# Fitting a minibinder to an acidic and hydrophobic surface

A site that mixes carboxylates with exposed hydrocarbon poses a chemical problem: a binder must cover the oily groups without stripping water from charges it cannot pair. The target here, a putative orphan protein from Pseudoalteromonas tunicata, presents such a surface to a 75-residue minibinder. All structures are computer models, and all binding effects are predicted from them rather than measured.

Target sequence: MDRRTLLKKIVLFDKPEEAFCELGNFARLSKEDALLVDKNILCDVLTLYLNQQITDEDLKDWAAFVECNDEINCTLIEDFIFALANNEMIGGINSNSIVLMLTLCK

Starting binder: MKAVDAKIYAEDGNAYAALLDENGRVIRVYELPVSSRYGPESSEKHVRRLIRLGLLEPVDEEDRPKYVDEVYLLR

Folding the sequences together gives this model.
């Protein structure tokens, strides 16, 4: 288990509390080694929301985490991260807005 | 109402996105979170791309700000 794998578990909501507890055991990733969070990961996370596995609050917190974390590279999906973090302008995080976002990110 | 442009401005240490209609009038203002890592130029580009993508919620007339319209005439 390494730090990149733990970050990916957190980003994908794969037992994130356990992964958070273990992060401190590993040195921080350099910018060159940052975890790439791309459209595939975004689509997976949006699908978790639509399947009711995570809440709208979880998705908003996810966007803030990905945007603020120096060990995560979200440059390929920054428009969607911005929209989720500032979701009032897309009508909130709900089935309609997330289905539309999922369609556009493919 | 449909936005065609956006301008980011700061007031009292907070950042805001003003949505503009085709006449340059402000039709909606959103506060951007203080924790946002986006600068004003980057935020404007993101909002413009969201407009072009069709992701923004349509603006209702009753949500149009009554006291902010003239701020953007002074830019």
């Amino acid at each position: 288990m390494d730090r990149r794998t733990l970050l990916k578990k957190i980003v994908l909501f794969d037992k994130p509390e356990e992964a958070f507890c273990e992060l401190g055991n590993f040195a921080r990733l350099s910018k060159e080694d940052a975890l790439l969070v791309d459209k595939n990961i975004l689509c997976d996370v949006l699908t978790l929301y639509l399947n009711q596995q995570i809440t709208d609050e979880d998705l908003k917190d996810w966007a803030a985490f990905v945007e603020c974390n120096d060990e995560i590279n979200c440059t390929l999906i920054e428009d969607f991260i911005f929209a989720l973090a500032n979701n009032e302008m897309i009508g909130g995080i709900n089935s309609n807005s997330i289905v539309l976002m999922l369609t556009l990110c493919k | 109402m449909k936005a065609v442009d956006a301008k980011i401005y700061a007031e009292d240490g907070n950042a805001y996105a003003a949505l503009l209609d085709e006449n340059g009038r402000v039709i909606r203002v959103y506060e951007l979170p203080v924790s946002s890592r986006y600068g004003p130029e980057s935020s404007e580009k993101h909002v413009r791309r969201l407009i072009r993508l069709g992701l923004l919620e349509p603006v209702d007339e009753e949500d149009r700000p009554k006291y902010v319209d003239e701020v953007y005439l002074l830019r």

Initially, the binder's helix 1 lies across target Glu78, Asp79 and Phe82. The preceding loop reaches target Glu67, and the following loop meets target Phe80, Met89, Leu100, Met101 and Leu104. Each round makes changes to the running best binder.

## Helix 1 and its flanking loops

Q: Round 1. What do Arg52→Glu and Glu57→Pro do to predicted binding?

A: They improve it in the model, and both enter the running best. Binder Glu57 makes a backbone hydrogen bond with target Met89 and rests against target Gly91. Proline, which has no backbone NH, lies against target Ile90 instead. That nonpolar contact or a stiffer loop may help, but position 52 could also contribute, despite having no lasting target contact in either form.

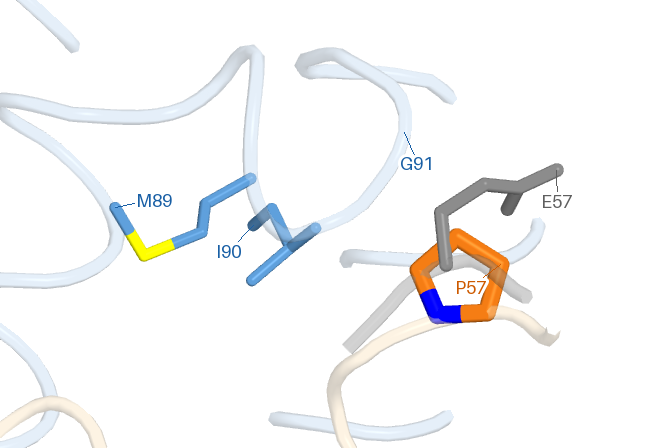
Glu57→Pro beside target Met89, Ile90 and Gly91, with the old side chain gray, the new one orange and target residues blue. Only one of the repeated predictions is pictured each time, with dashes for its possible hydrogen bonds; a bond that most other predictions lack is treated as absent in the text.

Q: Round 2. Give a verdict on Leu50→Arg with Leu56→Ser: tighter, looser or the same predicted binding?

A: Looser, by prediction, so neither is kept. Binder Leu50 covers target Asp79, Phe82 and Ala83, while Leu56 meets target Met89. The variant sits differently: Arg50 hydrogen-bonds to target Asn86 and pairs with target Glu88, and Ser56 finds no consistent partner. The new polar links apparently cannot replace the leucines' hydrophobic fit.

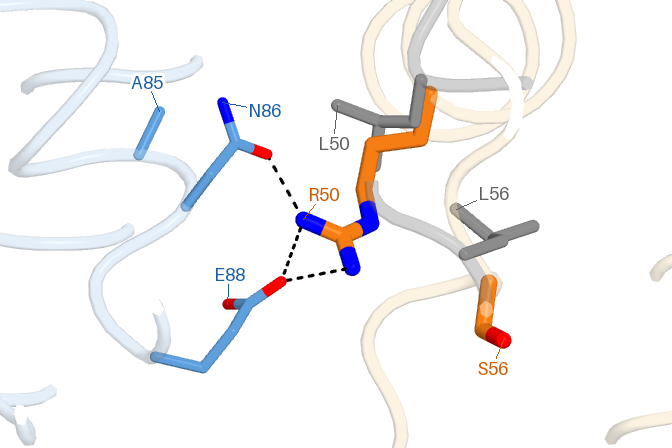
Leu50→Arg and Leu56→Ser near target Ala85, Asn86 and Glu88, with the old binder superimposed on the new pose.

Q: Round 3. Does predicted binding survive His46→Ala with Leu56→Val intact?

A: Yes, it is computed to be about the same, and the running best stands. Binder His46 lies against target Glu78, Asp79 and Phe82 and hydrogen-bonds to the aspartate; alanine retains only the phenylalanine contact. Val56 just grazes target Met89. The histidine's hydrogen bond therefore seems dispensable.

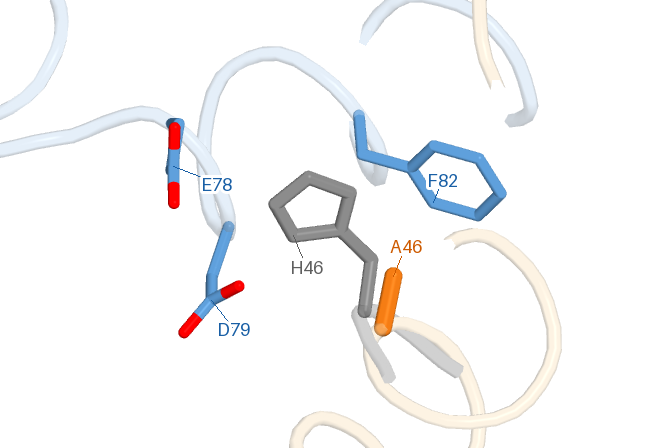
His46→Ala with target Glu78, Asp79 and Phe82.

Q: Round 4. How do Ser36→Thr and His46→Gln affect predicted binding?

A: They greatly impair it in the model and are dropped. In the binder's loop, Ser36 has no regular partner, whereas Thr36 brushes target Phe82 and Asn86. Gln46 keeps only target Phe82, and binder Ser43 loses that ring. Since alanine at 46 gives up the same acidic contacts harmlessly, the cause may be threonine's branching or something particular to glutamine.

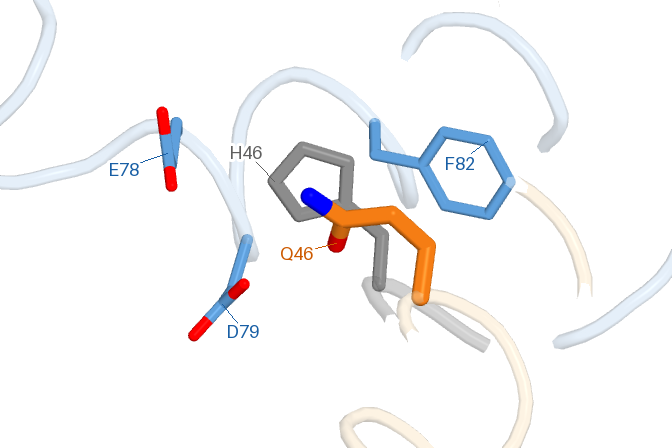
His46→Gln beside target Glu78, Asp79 and Phe82.

Q: Round 5. Is modelled binding tighter, looser or the same with Ser43→Arg?

A: It is predicted to be looser, so serine stays. Both side chains at this helix position touch target Phe82. Arginine is much larger and charged, but the contacts do not explain the decline.

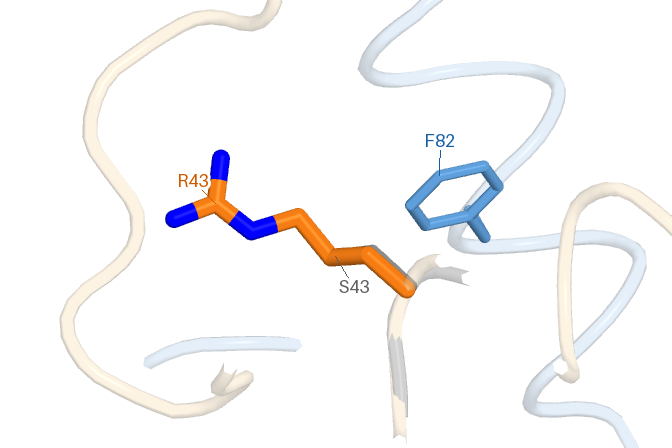
Ser43→Arg next to target Phe82.

Q: Round 6. Does predicted binding withstand Arg49→Leu with Leu55→Asp?

A: No, it is expected to weaken sharply, and both are discarded. Binder Arg49 forms a salt bridge with target Asp79, and Leu55 nestles among target Phe80, Leu100, Met101 and Leu104. The variant cannot be placed reliably on the target. Losing an ion pair and bringing a carboxylate to an oily patch are both plausible causes.

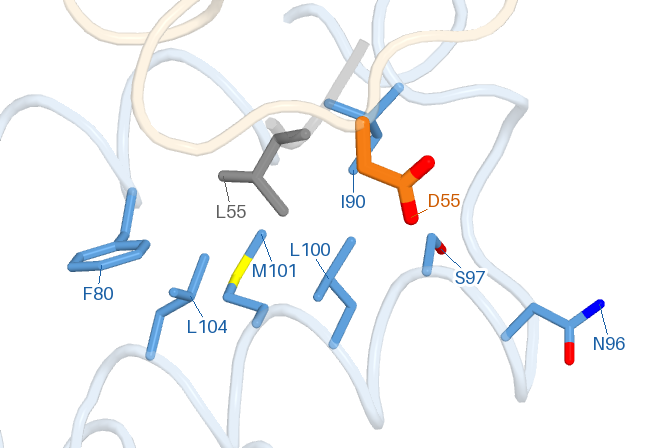
Leu55→Asp, overlaid on the earlier pose, among target residues including Phe80, Leu100, Met101 and Leu104.

Q: Round 7. What is the predicted effect of Gly39→Ser with His46→Ala?

A: Computed binding is severely impaired, and neither carries forward. No dependable pose emerges, so it is unclear what remains of position 46's contacts with target Glu78, Asp79 and Phe82. Binder Gly39 has no persistent target contact, but the tolerance of Ala46 in round 3 casts suspicion on Ser39. The loop may need a backbone shape that glycine adopts more easily.

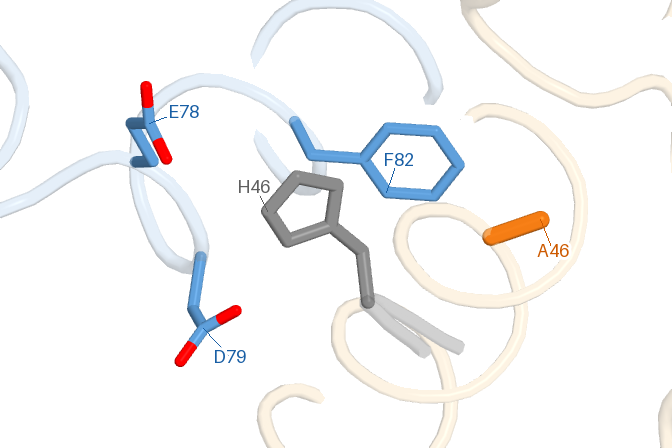
His46→Ala, overlaid on the earlier pose, with target Glu78, Asp79 and Phe82.

## The approach to helix 1 and the supporting fold

Q: Round 8. What is the verdict on Arg37→Lys with His46→Lys: tighter, looser or the same in the model?

A: Predicted binding is about the same, and neither is adopted. Like arginine, binder Lys37 touches target Glu67 and hydrogen-bonds to its backbone, but it lacks the salt bridge to target Asp70. Lys46 trades its hold on target Asp79 for a salt bridge with target Glu78, staying against target Phe82. The gains and losses may cancel, or each may be small.

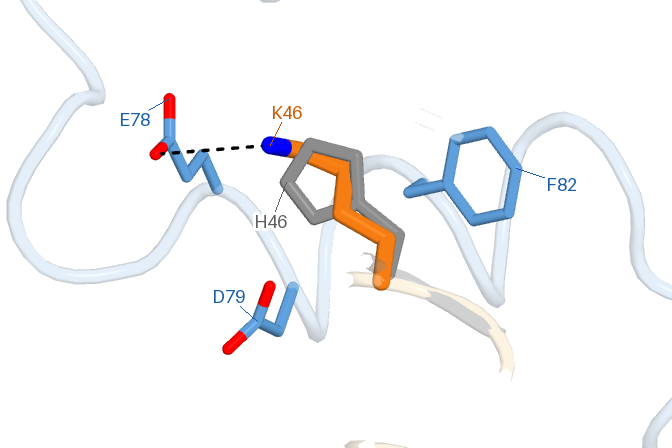
His46→Lys with target Glu78, Asp79 and Phe82.

Q: Round 9. Is predicted binding intact after Leu32→Phe and Arg37→Pro?

A: Yes, the prediction is roughly level, so the running best is unchanged. Binder Leu32 only skims target Phe82, Asn86 and Met89, whereas the larger Phe32 settles against them. Pro37 still touches target Glu67 but loses arginine's polar links. Elsewhere, binder Tyr30 gains a hydrogen bond to the target Met89 backbone, and binder Lys45 pairs with target Glu78, perhaps compensating.

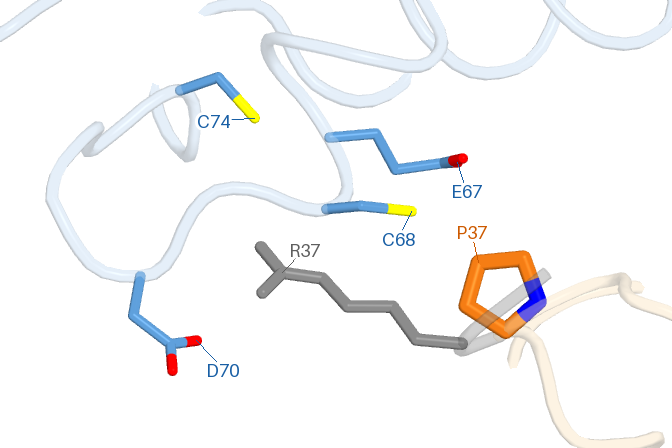
Arg37→Pro near target Glu67, Cys68, Asp70 and Cys74.

Q: Round 10. What do Ile8→Val and Pro40→Leu do to predicted binding?

A: They improve it in the model, and both join the running best. Neither position 8 in strand 1 nor position 40 in helix 1 holds a target contact before or after, although binder Leu32 now sits against target Phe82. An indirect adjustment of the fold is plausible, but neither change can be credited alone.

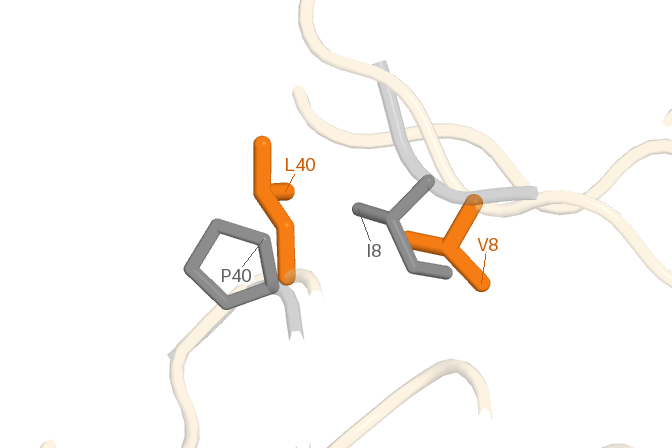
Ile8→Val and Pro40→Leu, with no target residue near enough to draw.

## The face toward target Met89 and Leu100

Q: Round 11. Do Ala17→Val and Leu55→Phe make modelled binding tighter, looser or the same?

A: Looser, by prediction, and both are set aside. Binder position 17, in strand 2, grazes target Met89 either way. Phe55 keeps target Leu100, Met101 and Leu104 but exchanges target Phe80 for Ala83 and Ile90. Binder Leu32 and Leu50 lose target Phe82, and Leu32 also loses target Asn86. Added bulk may shift the binder off these contacts.

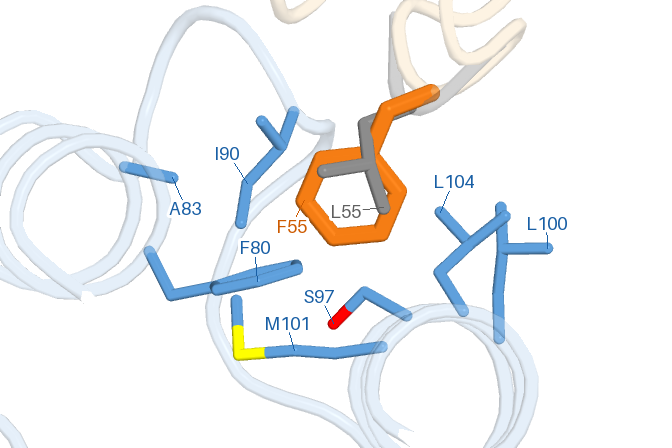
Leu55→Phe among target residues including Phe80, Ala83, Ile90, Leu100, Met101 and Leu104.

Q: Round 12. Does predicted binding survive Val47→Met with Leu55→Arg?

A: No, it is computed to weaken greatly, and neither is retained. Binder Val47, in helix 1, touches target Phe82 and Met89, while Leu55 occupies the hydrophobic patch around target Leu100. The variant's placement is too uncertain to assign contacts. Together with round 6, this suggests the patch dislikes either charge, though crowding by Met47 could also matter.

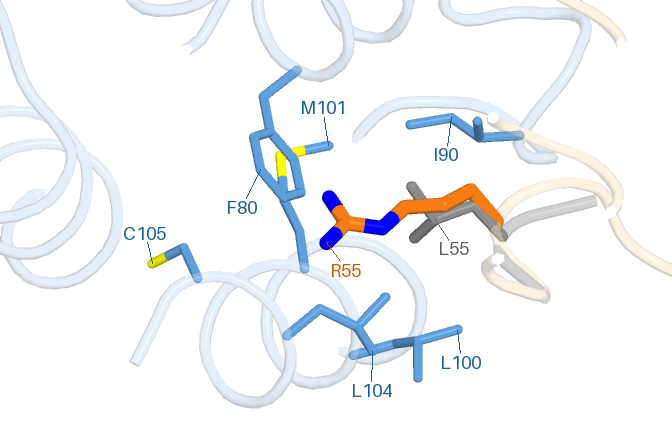
Leu55→Arg, overlaid on the earlier pose, near target residues including Phe80, Leu100, Met101 and Leu104.

## Target Phe82 and its polar surroundings

Q: Round 13. How does Pro33→Ala affect predicted binding?

A: It improves the prediction and enters the running best. Binder Pro33 lightly brushes target Ala85 and Asn86, whereas the Ala33 backbone hydrogen-bonds to that asparagine. Replacing proline frees a backbone NH and relaxes the loop, which may permit this bond. The gain comes even though binder Leu32 loses contact with target Asn86.

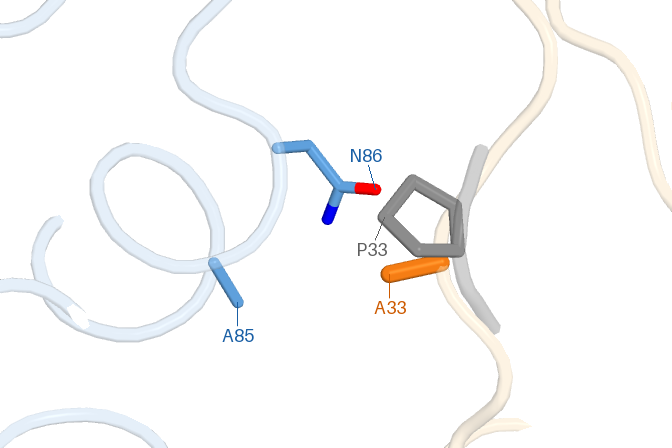
Pro33→Ala beside target Ala85 and Asn86.

Q: Round 14. Give a verdict on His46→Lys alone: tighter, looser or the same predicted binding?

A: About the same in the model, so histidine stays. Lysine again gives up target Asp79 for a salt bridge with target Glu78. Binder Tyr38 gains contact with that glutamate and binder Leu56 with target Ile90, while binder Ser35 loses its hydrogen bond to target Glu67 and binder Leu50 leaves target Phe82. The exchange appears even.

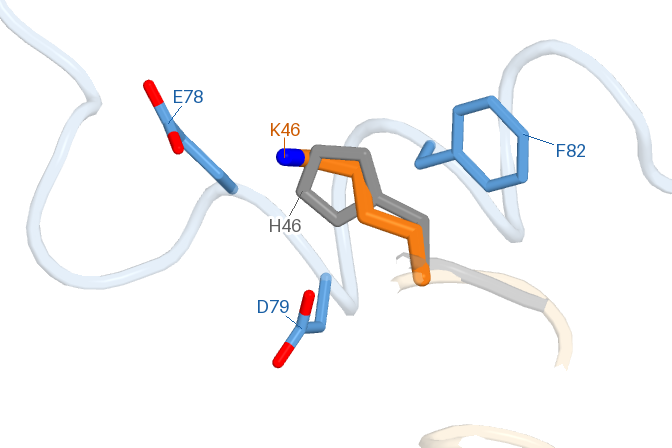
His46→Lys beside target Glu78, Asp79 and Phe82.

Q: Round 15. Does predicted binding come through Glu11→Lys and Ser43→Arg intact?

A: Yes, and it is predicted to improve, so both are kept. Position 11, in strand 1, has no stable target contact either way, and position 43 still touches target Phe82. Binder Arg37 gains a hydrogen bond to the target Ile72 backbone. Binder Tyr38 leaves target Phe82 to touch and hydrogen-bond to target Glu78, while binder His46 loses its bond to target Asp79.

Extra positive charge may suit this acidic site. Yet Arg43 alone is unfavorable in round 5, so the difference may lie with Lys11 or with the changes adopted since.

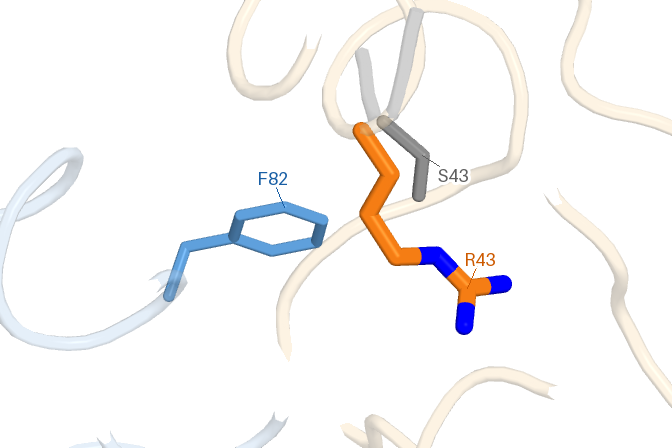
Ser43→Arg with target Phe82.

Q: Round 16. What do Tyr30→Ala and Arg37→Asn do to predicted binding?

A: They greatly impair it in the model and are dropped. Binder Tyr30, in strand 3, covers target Glu88 and Met89; alanine scarcely reaches the methionine. Arg37 hydrogen-bonds to the backbone of target Glu67, Asn69 and Ile72, but the shorter asparagine reaches only Glu67.

Binder Ser35 also loses its bond to target Glu67, and binder Tyr38 and Arg49 lose, respectively, close contact and a salt bridge with target Glu78. New hydrogen bonds from binder Arg28 to the target Glu88 backbone and binder His46 to target Asp79 apparently fall short. Either change could drive the loss.

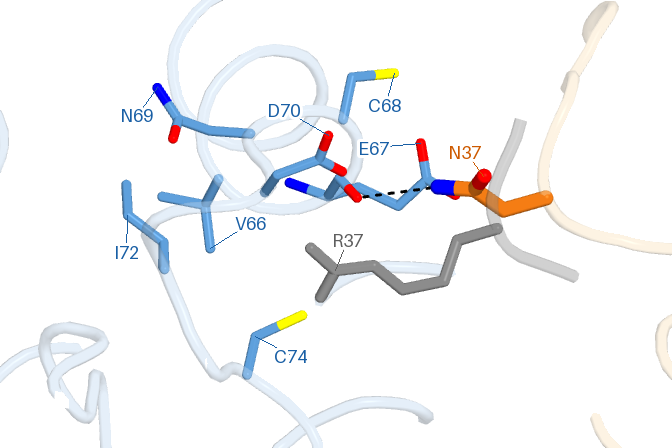
Arg37→Asn near target residues including Glu67, Asn69, Asp70 and Ile72.

## The whole interface

The overall best comes from round 15 and is predicted to bind far better than the start. It carries Ile8→Val, Glu11→Lys, Pro33→Ala, Pro40→Leu, Ser43→Arg, Arg52→Glu and Glu57→Pro.

Final binder: MKAVDAKVYAKDGNAYAALLDENGRVIRVYELAVSSRYGLESREKHVRRLIELGLLPPVDEEDRPKYVDEVYLLR

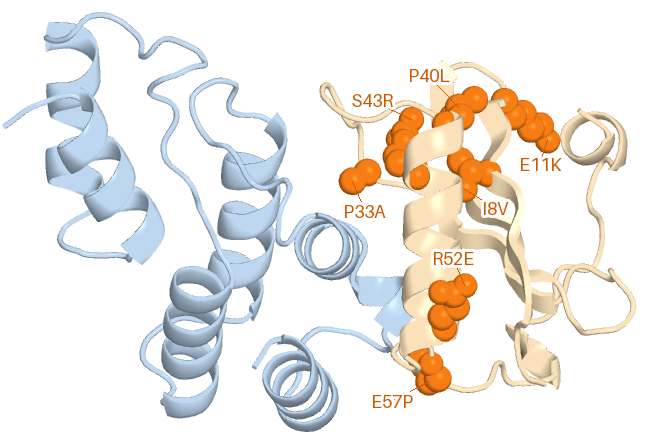
The final complex, with the target pale blue, the binder pale orange and side chains that differ from the start as orange spheres.

The predictions favor a hydrophobic center: binder Leu32, Val47 and Leu50 around target Phe82, binder Tyr30 and Leu56 on target Met89, and binder Pro57 on target Ile90. At binder position 55, they favor leucine for the patch formed by target Phe80, Leu100, Met101 and Leu104.

Around that center, the favored design offers long positive side chains, with Arg49 meeting target Glu78 and Asp79 and Arg37 reaching the target backbone near Glu67. It also has alanine at 33, whose backbone bonds to target Asn86. There is some latitude: position 46 accepts lysine, and in paired changes 46 accepts alanine and 37 accepts lysine or proline.

The predictions argue against charge or extra bulk at 55, polar replacements at 50 and 56, shortening 30 and 37 together, and the pairs Thr36 with Gln46 and Ser39 with Ala46. Each warning rests on combined changes, so the blame on any single position remains an inference.